The target is a DUF4333 domain-containing protein from Agromyces sp. Root81, possibly just one domain of it. Its binding site combines the end of a helix, an exposed strand edge and loops bearing acidic residues.

Target sequence: MLGCTLGLFGCASGQSVPTATGAAVAAVVADTVELQVDIRPSVDCGDERVGITDGTVVDCTVTDPTDELSYDARVRIINPDGGDRYSVSLDVANDPKH

Starting design, an 83-residue minibinder: SNEPDYLVVFIKLKDKKVPLLFIAPKEKPKIKIDKENNRIIVFENGIAVSIPRSEIKSVKFMLATKKLAKKILKEWLELVKAA

Here is the predicted structure of the unmutated complex.
């Protein structure tokens, strides 16, 4: 970045990477959990946009609606198609957040 | 099939380095939480495996193609043999 004159690469390149909102990722996570466990959790993945690239990590909180306990969930984007489609790998901690 | 039709579940245990691995077609829910007995129940090939939640560090799951699921199983078997 600094090794280029100001605006050289930023002006000339289409550096657009597809992004998803935290809400969109949360919906994918909720769908994934519901498919596997047959219970749809509340999911909070924050408000920031993330790039839809292979290996992108999003840290989310998953809340079980039956007891309101929350769990840390590490979400990894996998198999992006270059657009707005992707899958997730979901690693949910077993011990609840306090 | 090139479609991600398989569910892959790793159950990471608190005191063991090699996780439990379950692979099944994704058609039905494969994980049940038994809150009364504090266990997680995983269904594989019509068999229910019950695991005490006290032993579990985390549960990781993803959808995989048949080819990826076979690769994951092969790699896991090597880990089991080395342990």
């Amino acid at each position: 970045m600094l090794g280029c004159t100001l605006g050289l690469f930023g002006c000339a390149s289409g550096q657009s990477v597809p992004t998803a909102t935290g809400a969109a990722v949360a919906a994918v996570v909720a769908d994934t959990v519901e498919l596997q466990v047959d219970i749809r959790p509340s999911v909070d993945c924050g408000d920031e946009r993330v790039g839809i690239t292979d290996g992108t990590v999003v840290d989310c909180t998953v809340t079980d609606p039956t007891d309101e306990l929350s769990y840390d969930a590490r979400v990894r984007i996998i198999n992006p198609d270059g657009g707005d489609r992707y899958s997730v790998s979901l690693d949910v901690a077993n011990d609840p957040k306090h | 099939s090139n479609e991600p039709d398989y569910l892959v579940v790793f159950i990471k245990l608190k005191d063991k380095k090699v996780p439990l691995l379950f692979i099944a077609p994704k058609e039905k829910p494969k994980i049940k939480i038994d809150k009364e007995n504090n266990r997680i129940i995983v269904f594989e090939n019509g068999i229910a495996v019950s695991i005490p939640r006290s032993e579990i560090k985390s549960v990781k799951f993803m959808l995989a193609t048949k080819k990826l699921a076979k690769k994951i199983l092969k790699e896991w078997l090597e880990l089991v043999k080395a342990a």

All structures and binding outcomes here are computational predictions, and none comes from an assay. Each step changes binder residues in the incumbent, the best design so far.

Step 1 combines p.Lys14Tyr, p.Lys57Leu, p.Ser58Asp and p.Lys60Val. Lys14 forms a salt bridge with target Asp95, Lys57 pairs its backbone with target Asn94, and Ser58 and Lys60 meet target Asp91. The prediction flags a possible large affinity loss. No reliable placement emerges. Asp58 may repel target Asp91 just as nearby positive charges disappear, though no change is isolated.

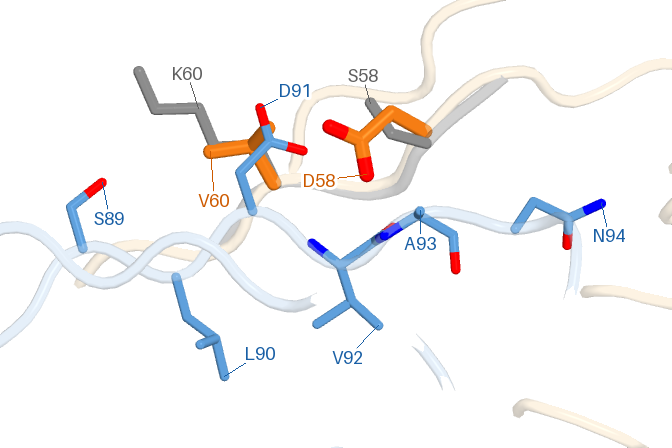
Changes p.Ser58Asp and p.Lys60Val, overlaid on the earlier pose near target Asp91, with old side chains gray, new ones orange and target residues blue. Each close-up shows one of several predicted models, with close polar atoms joined by dashes; a bond that most other predictions lack is treated as absent in the text.

Step 2, p.Arg53Tyr, replaces a loop arginine that hydrogen-bonds to target Tyr71 and Asn94. It likely makes a looser binder than the incumbent, by prediction. The new arrangement is uncertain, but a rigid ring may fit poorly where a flexible chain lay.

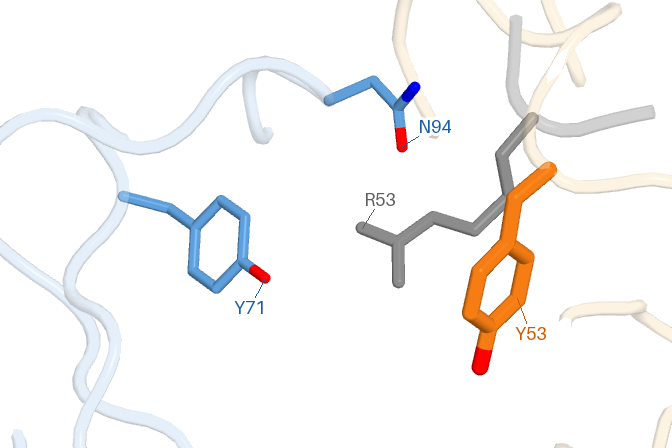
Change p.Arg53Tyr beside target Tyr71 and Asn94.

Step 3 is p.Lys35Met. This loop lysine makes salt bridges with target Asp64 and Asp67 and a hydrogen bond to target Thr66. Against the target, the change makes for a worse predicted binder. It cannot be docked with confidence. Methionine has similar reach but no charge, suggesting that this acidic loop wants a cation.

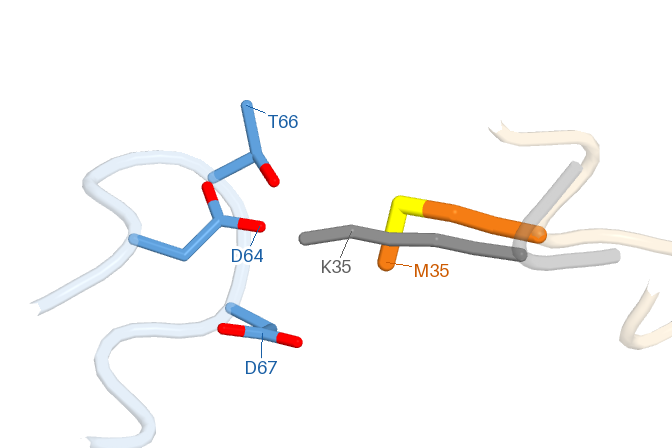
Change p.Lys35Met beside target Asp64, Thr66 and Asp67.

Step 4, p.Val9Thr, alters a first-strand residue with no consistent target contact. Per the model, it probably enhances recognition greatly, and it is carried forward. Thr9 hydrogen-bonds to target Gln36, binder Lys30 and Ile31 settle against that glutamine, and binder Phe61 reaches target Val92. Threonine keeps valine's strand-friendly branching while adding a hydroxyl, which plausibly anchors the glutamine.

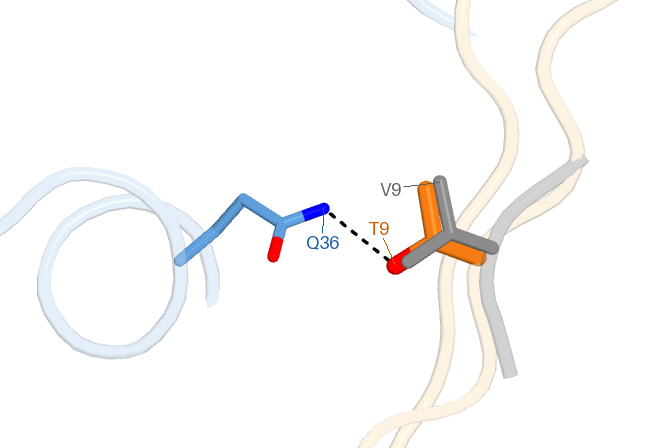
Change p.Val9Thr beside target Gln36.

Step 5 brings p.Thr9Gln, p.Lys30Phe, p.Arg53Leu and p.Lys57Thr. Thr9 and Lys30 engage the target helix around Gln36, while Arg53 and Lys57 bond to target Asn94. The set is predicted to weaken binding severely. Without a trustworthy complex, lost polar contacts at both patches are only a possible explanation.

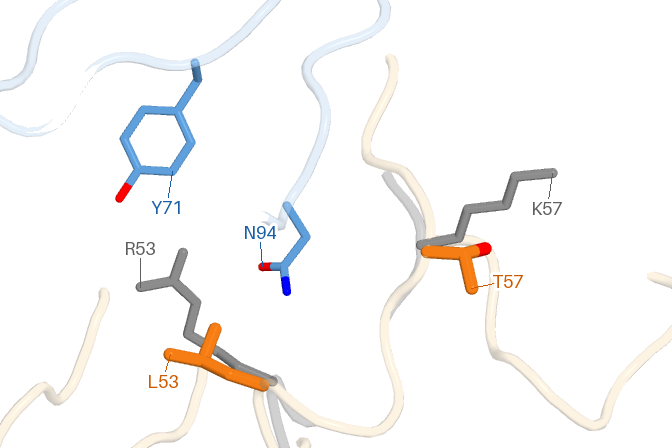
Changes p.Arg53Leu and p.Lys57Thr, overlaid on the earlier pose near target Tyr71 and Asn94.

Step 6 tries p.Pro4Leu, p.Leu7Gln, p.Thr9Val and p.Ile47Met. Leu7 and Thr9 contact target Gln36, whereas Pro4 and Ile47 have no steady partner. The computed flag is a possible affinity loss. Gln7 hydrogen-bonds to target Gln36, but Val9 and Leu4 only graze the target and Met47 stays unengaged. The new bond apparently fails to replace Thr9's.

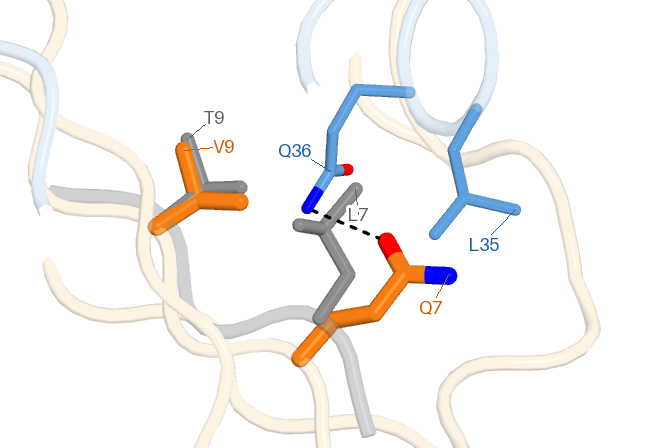
Changes p.Leu7Gln and p.Thr9Val beside target Leu35 and Gln36.

Step 7 applies p.Arg53Asp, p.Ile56Leu and p.Lys60Ile. The first two positions bond to target Asn94, and Lys60 rests against target Asp91. A looser binder than the incumbent is expected. Of the bonds these residues made to target Asn94, only Asp53's backbone bond remains, and binder Phe61 leaves target Thr32 and Val33. Either loss could contribute.

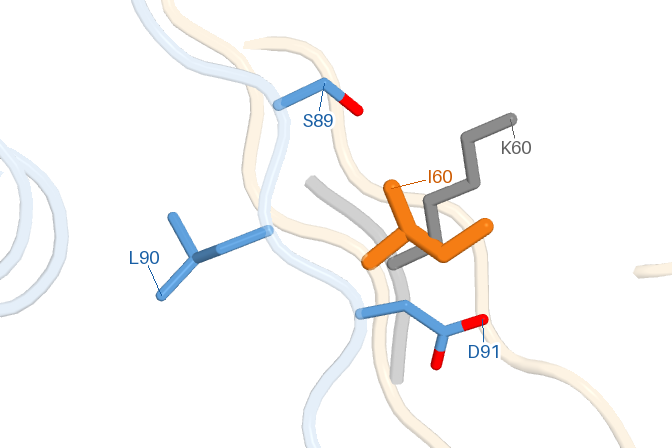
Change p.Lys60Ile beside target Ser89, Leu90 and Asp91.

Step 8 makes p.Lys14Arg, p.Ile31Met and p.Lys60Arg. In the incumbent, Lys14 merely brushes target Asp95, Ile31 contacts target Gln36 and Val37, and Lys60 meets target Asp91. Against the target, the predicted result is an essentially unchanged binder, so the incumbent stays. Arg14 gains a salt bridge to target Asp95, Met31 preserves the old contacts and Arg60 adds target Leu90. Binder Arg53 drops a bond to target Asn94, perhaps offsetting the gains.

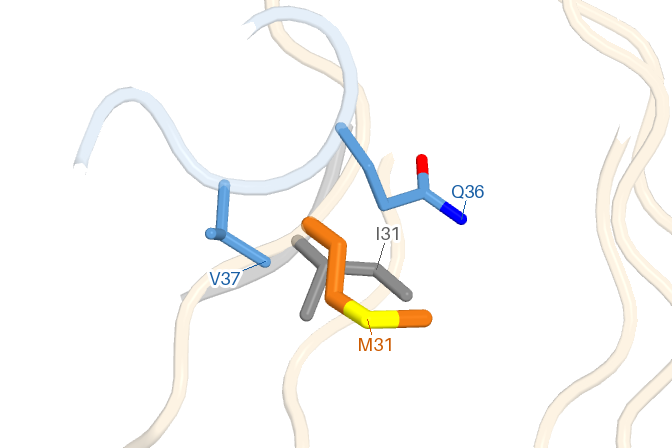
Change p.Ile31Met beside target Gln36 and Val37.

Step 9 combines p.Leu7Ala, p.Ile31Lys, p.Lys60Phe and p.Leu63Asn. Leu7, Ile31 and Leu63 cover target Leu35 through Val37, and Lys60 lies on target Asp91. Per the model, recognition is probably badly impaired. No dependable complex forms, perhaps because so much nonpolar cover is stripped from the helix.

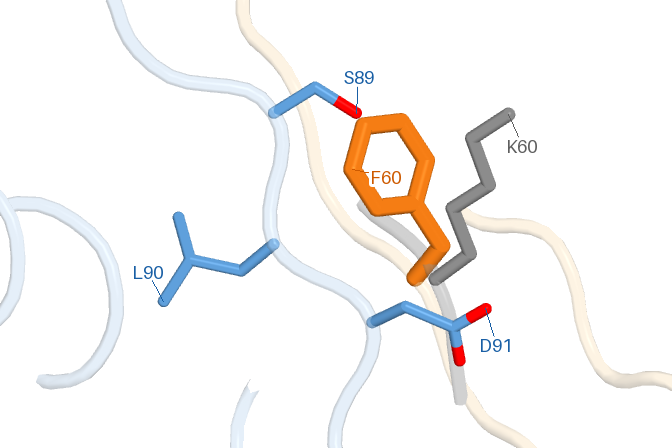
Change p.Lys60Phe, overlaid on the earlier pose near target Ser89, Leu90 and Asp91.

Step 10, p.Lys12His, replaces a first-strand lysine salt-bridged to target Asp91. It weakens predicted binding. His12 finds no lasting contact, and binder Arg53 loses its bond to the backbone of target Asn94. Shorter and mostly neutral, histidine is presumably a poor partner for the aspartate.

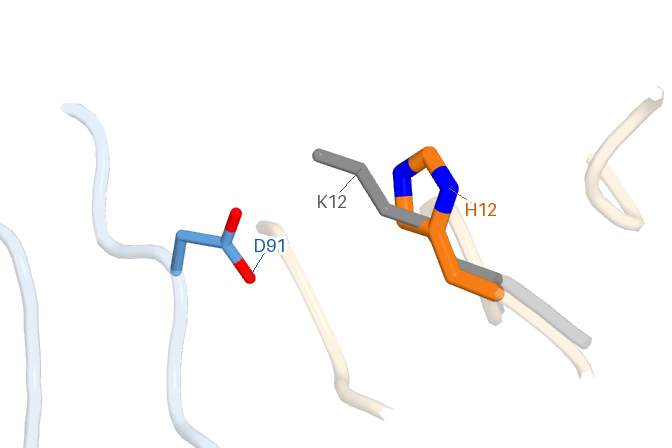
Change p.Lys12His beside target Asp91.

Step 11 is p.Ile31Val, on the third strand. Ile31 shares a backbone bond with target Gln36 and lies against it and target Val37. The model flags a possible affinity loss. Val31 keeps these contacts, though binder Lys30 no longer leans on target Gln36. The smaller side chain may fit less snugly, but the contacts explain little.

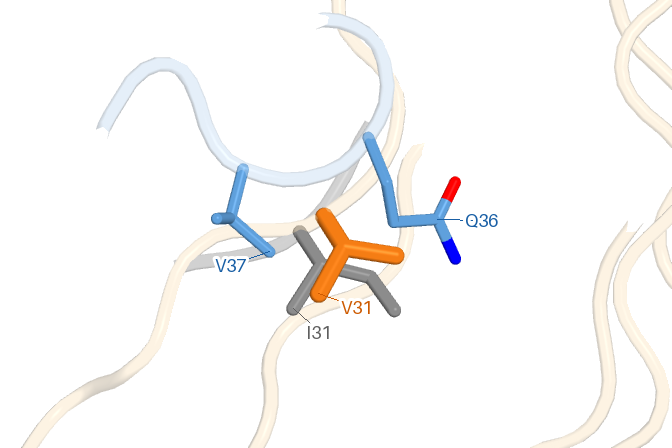
Change p.Ile31Val beside target Gln36 and Val37.

Step 12 introduces p.Leu7Phe, p.Arg53Lys, p.Lys57Glu and p.Leu63Ala. Leu7 touches target Gln36, Leu63 touches target Leu35, and the others bond to target Asn94. The modelled binder is likely far looser than the incumbent. Phe7 adds contact with target Leu35 while Ala63 gives it up, Lys53 and Glu57 make only backbone bonds, and binder Phe61 loses target Val92. Poorer packing along the binder's sixth strand may contribute.

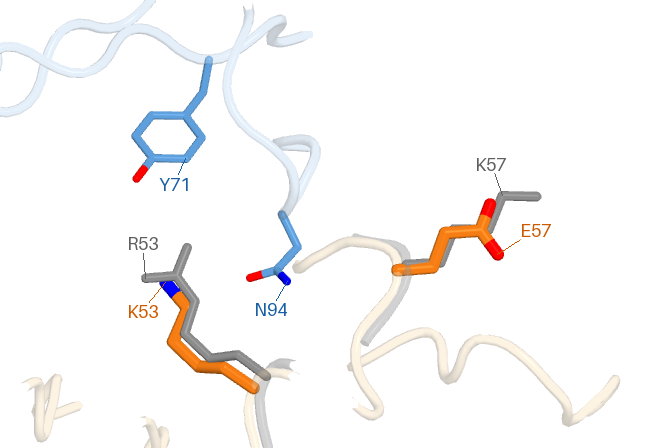
Changes p.Arg53Lys and p.Lys57Glu beside target Tyr71 and Asn94.

Step 13, p.Phe61Asn, replaces a sixth-strand ring lying among target Thr32, Val33, Gln36, Leu90 and Val92. Against the target, this makes for a far worse predicted binder, with no convincing placement. A small polar amide probably cannot fill the largely nonpolar groove between helix and strand.

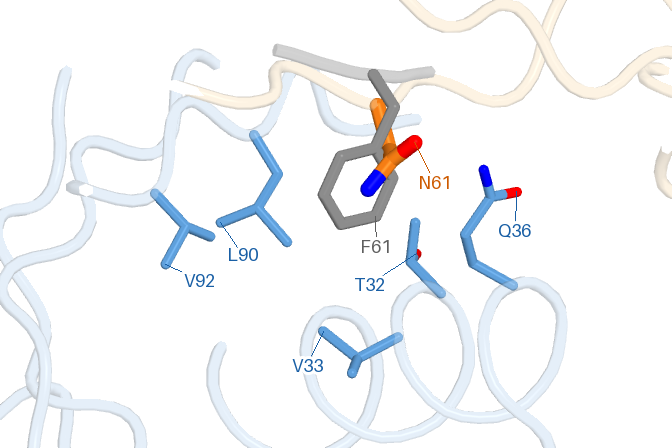
Change p.Phe61Asn among target Thr32, Val33, Gln36, Leu90 and Val92.

Step 14 tries p.Thr9Val, p.Lys12Phe and p.Lys60Thr. Thr9 bonds to target Gln36, and both lysines meet target Asp91. Per the model, recognition probably suffers greatly. Thr60 hydrogen-bonds to target Asp91, but Phe12 disengages, Val9 scarcely reaches target Gln36, and binder Phe61 loses some helix contact. Steps 4 and 10 make positions 9 and 12 the likely causes.

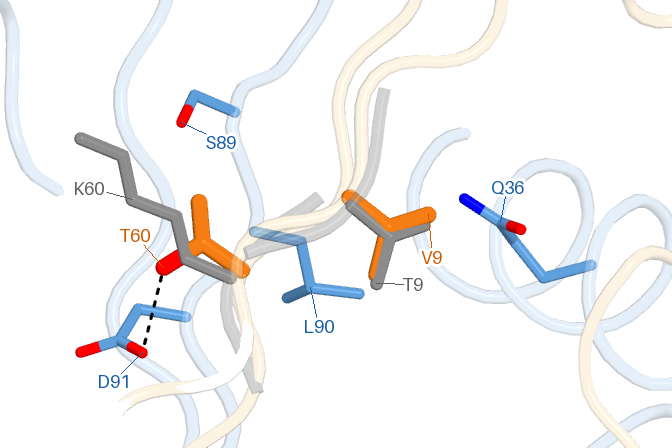
Changes p.Lys60Thr and p.Thr9Val near target Asp91 and Gln36.

Step 15 applies p.Leu7Ala, p.Lys12Arg and p.Lys35Glu. Leu7 touches target Gln36, Lys12 pairs with target Asp91, and Lys35 pairs with target Asp64 and Asp67. Computed binding weakens sharply. Ala7 keeps its contact, Arg12 makes none despite its charge, and Glu35 sits near target Asp64. Repulsion there would agree with step 3, though the other changes may share the blame.

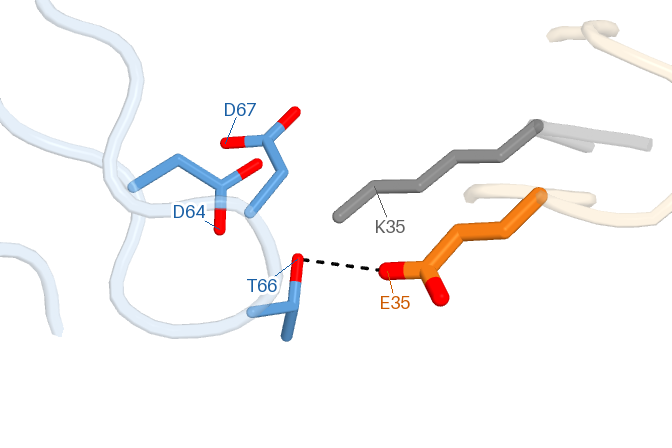
Change p.Lys35Glu beside target Asp64, Thr66 and Asp67.

Step 16 brings p.Arg53Leu, p.Ser58Gln and p.Met62Asn. Arg53 bonds to target Asn94, Ser58 bonds to target Asp91, and Met62 rests on target Ile78 and Ser89. The prediction flags a possible large affinity loss. The binder's position is unresolved, so disrupted contacts along the target's strands are only a guess.

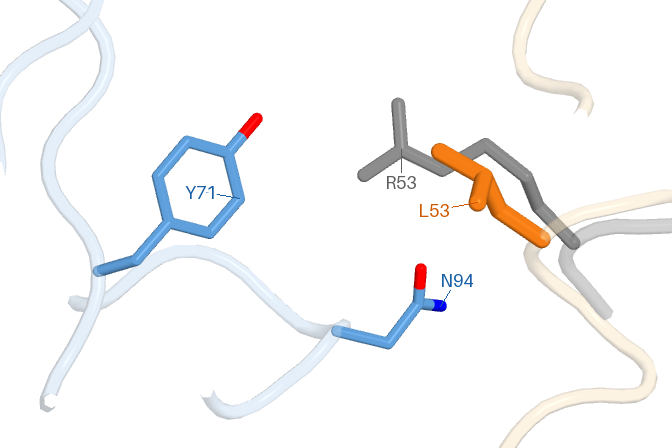
Change p.Arg53Leu, overlaid on the earlier pose near target Tyr71 and Asn94.

Step 17 combines p.Leu7Asn, p.Lys14Arg and p.Pro29Leu. Leu7 touches target Gln36, Lys14 skims target Asp95, and Pro29 has no stable contact. The set likely makes a tighter binder in the model, and this variant becomes the incumbent. Asn7 lies against target Leu35 and Gln36, Arg14 pairs with target Asp95, and Leu29 grazes target Gln36. The backbone of binder Val8 now bonds to target Gln36 and binder Lys30 pairs with target Asp38, although binder Ile31 loses its packing. Removing proline may let the third strand adjust, but no change can be credited alone, and Arg14 brought no net gain with its companions in step 8.

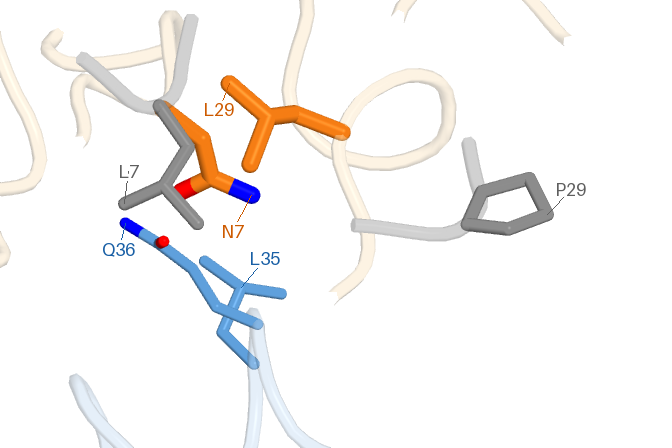
Changes p.Leu7Asn and p.Pro29Leu beside target Leu35 and Gln36.

Step 18 makes p.Ile31Val, p.Arg53Met, p.Lys57Glu and p.Lys60Thr. Ile31 now offers only a backbone bond to target Gln36, Arg53 and Lys57 bond to target Asn94, and Lys60 touches target Asp91. Against the target, these make for a better predicted binder, and all are kept. The backbone bonds persist, Thr60 hydrogen-bonds to target Asp91, binder Ile33 meets target Val37, and binder Lys35 trades target Thr66 for Tyr71. Valine may be tolerated because position 31 had already stopped packing. Still, all but Met53 appeared in losing variants, so context seems to matter.

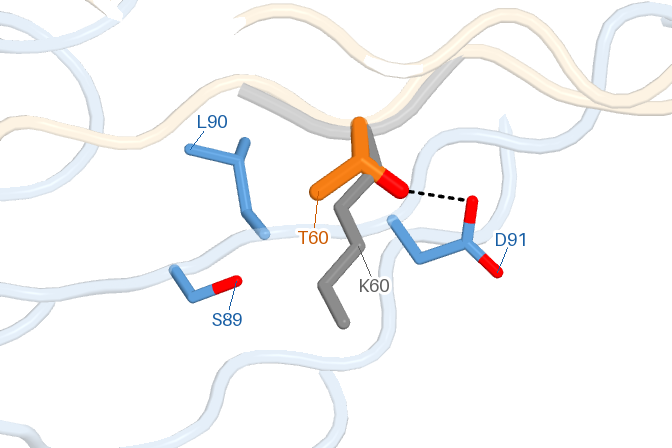
Change p.Lys60Thr beside target Ser89, Leu90 and Asp91.

The step 18 design is the overall best, with a confidently modelled interface and far better predicted binding than the start. It carries p.Leu7Asn, p.Val9Thr, p.Lys14Arg, p.Pro29Leu, p.Ile31Val, p.Arg53Met, p.Lys57Glu and p.Lys60Thr.

Final sequence: SNEPDYNVTFIKLRDKKVPLLFIAPKEKLKVKIDKENNRIIVFENGIAVSIPMSEIESVTFMLATKKLAKKILKEWLELVKAA

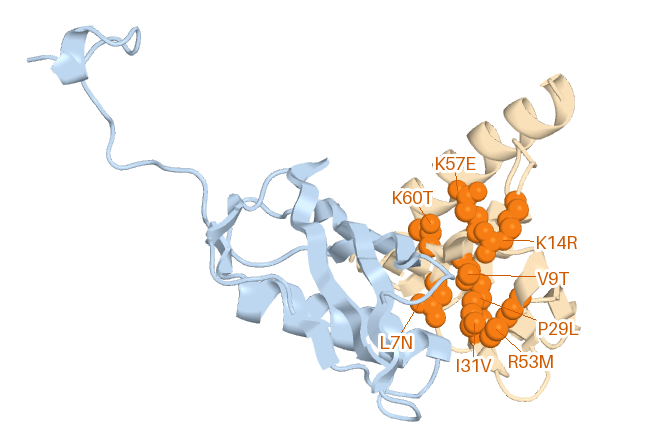
The whole final complex, with the target pale blue, the binder pale orange and side chains that differ from the start as orange spheres.

The predictions favor a binder whose backbone at positions 57, 59 and 61 pairs with target Asn94, Val92 and Leu90. Single changes support a large nonpolar ring at binder position 61, a small hydroxyl at 9 for target Gln36, and a positive charge at 35 for target Asp64 and Asp67. They also favor lysine at 12, though its salt bridge is absent from the final interface. Grouped changes suggest, less firmly, hydroxyls at binder positions 58 and 60 for target Asp91, cations at 14 and 30 for target Asp95 and Asp38, and nonpolar bulk at binder positions 62 and 63. The predictions argue against acids facing the target's aspartates, tyrosine at binder position 53, losing the binder's Thr9 hydroxyl, and replacing its Phe61 with a small polar residue.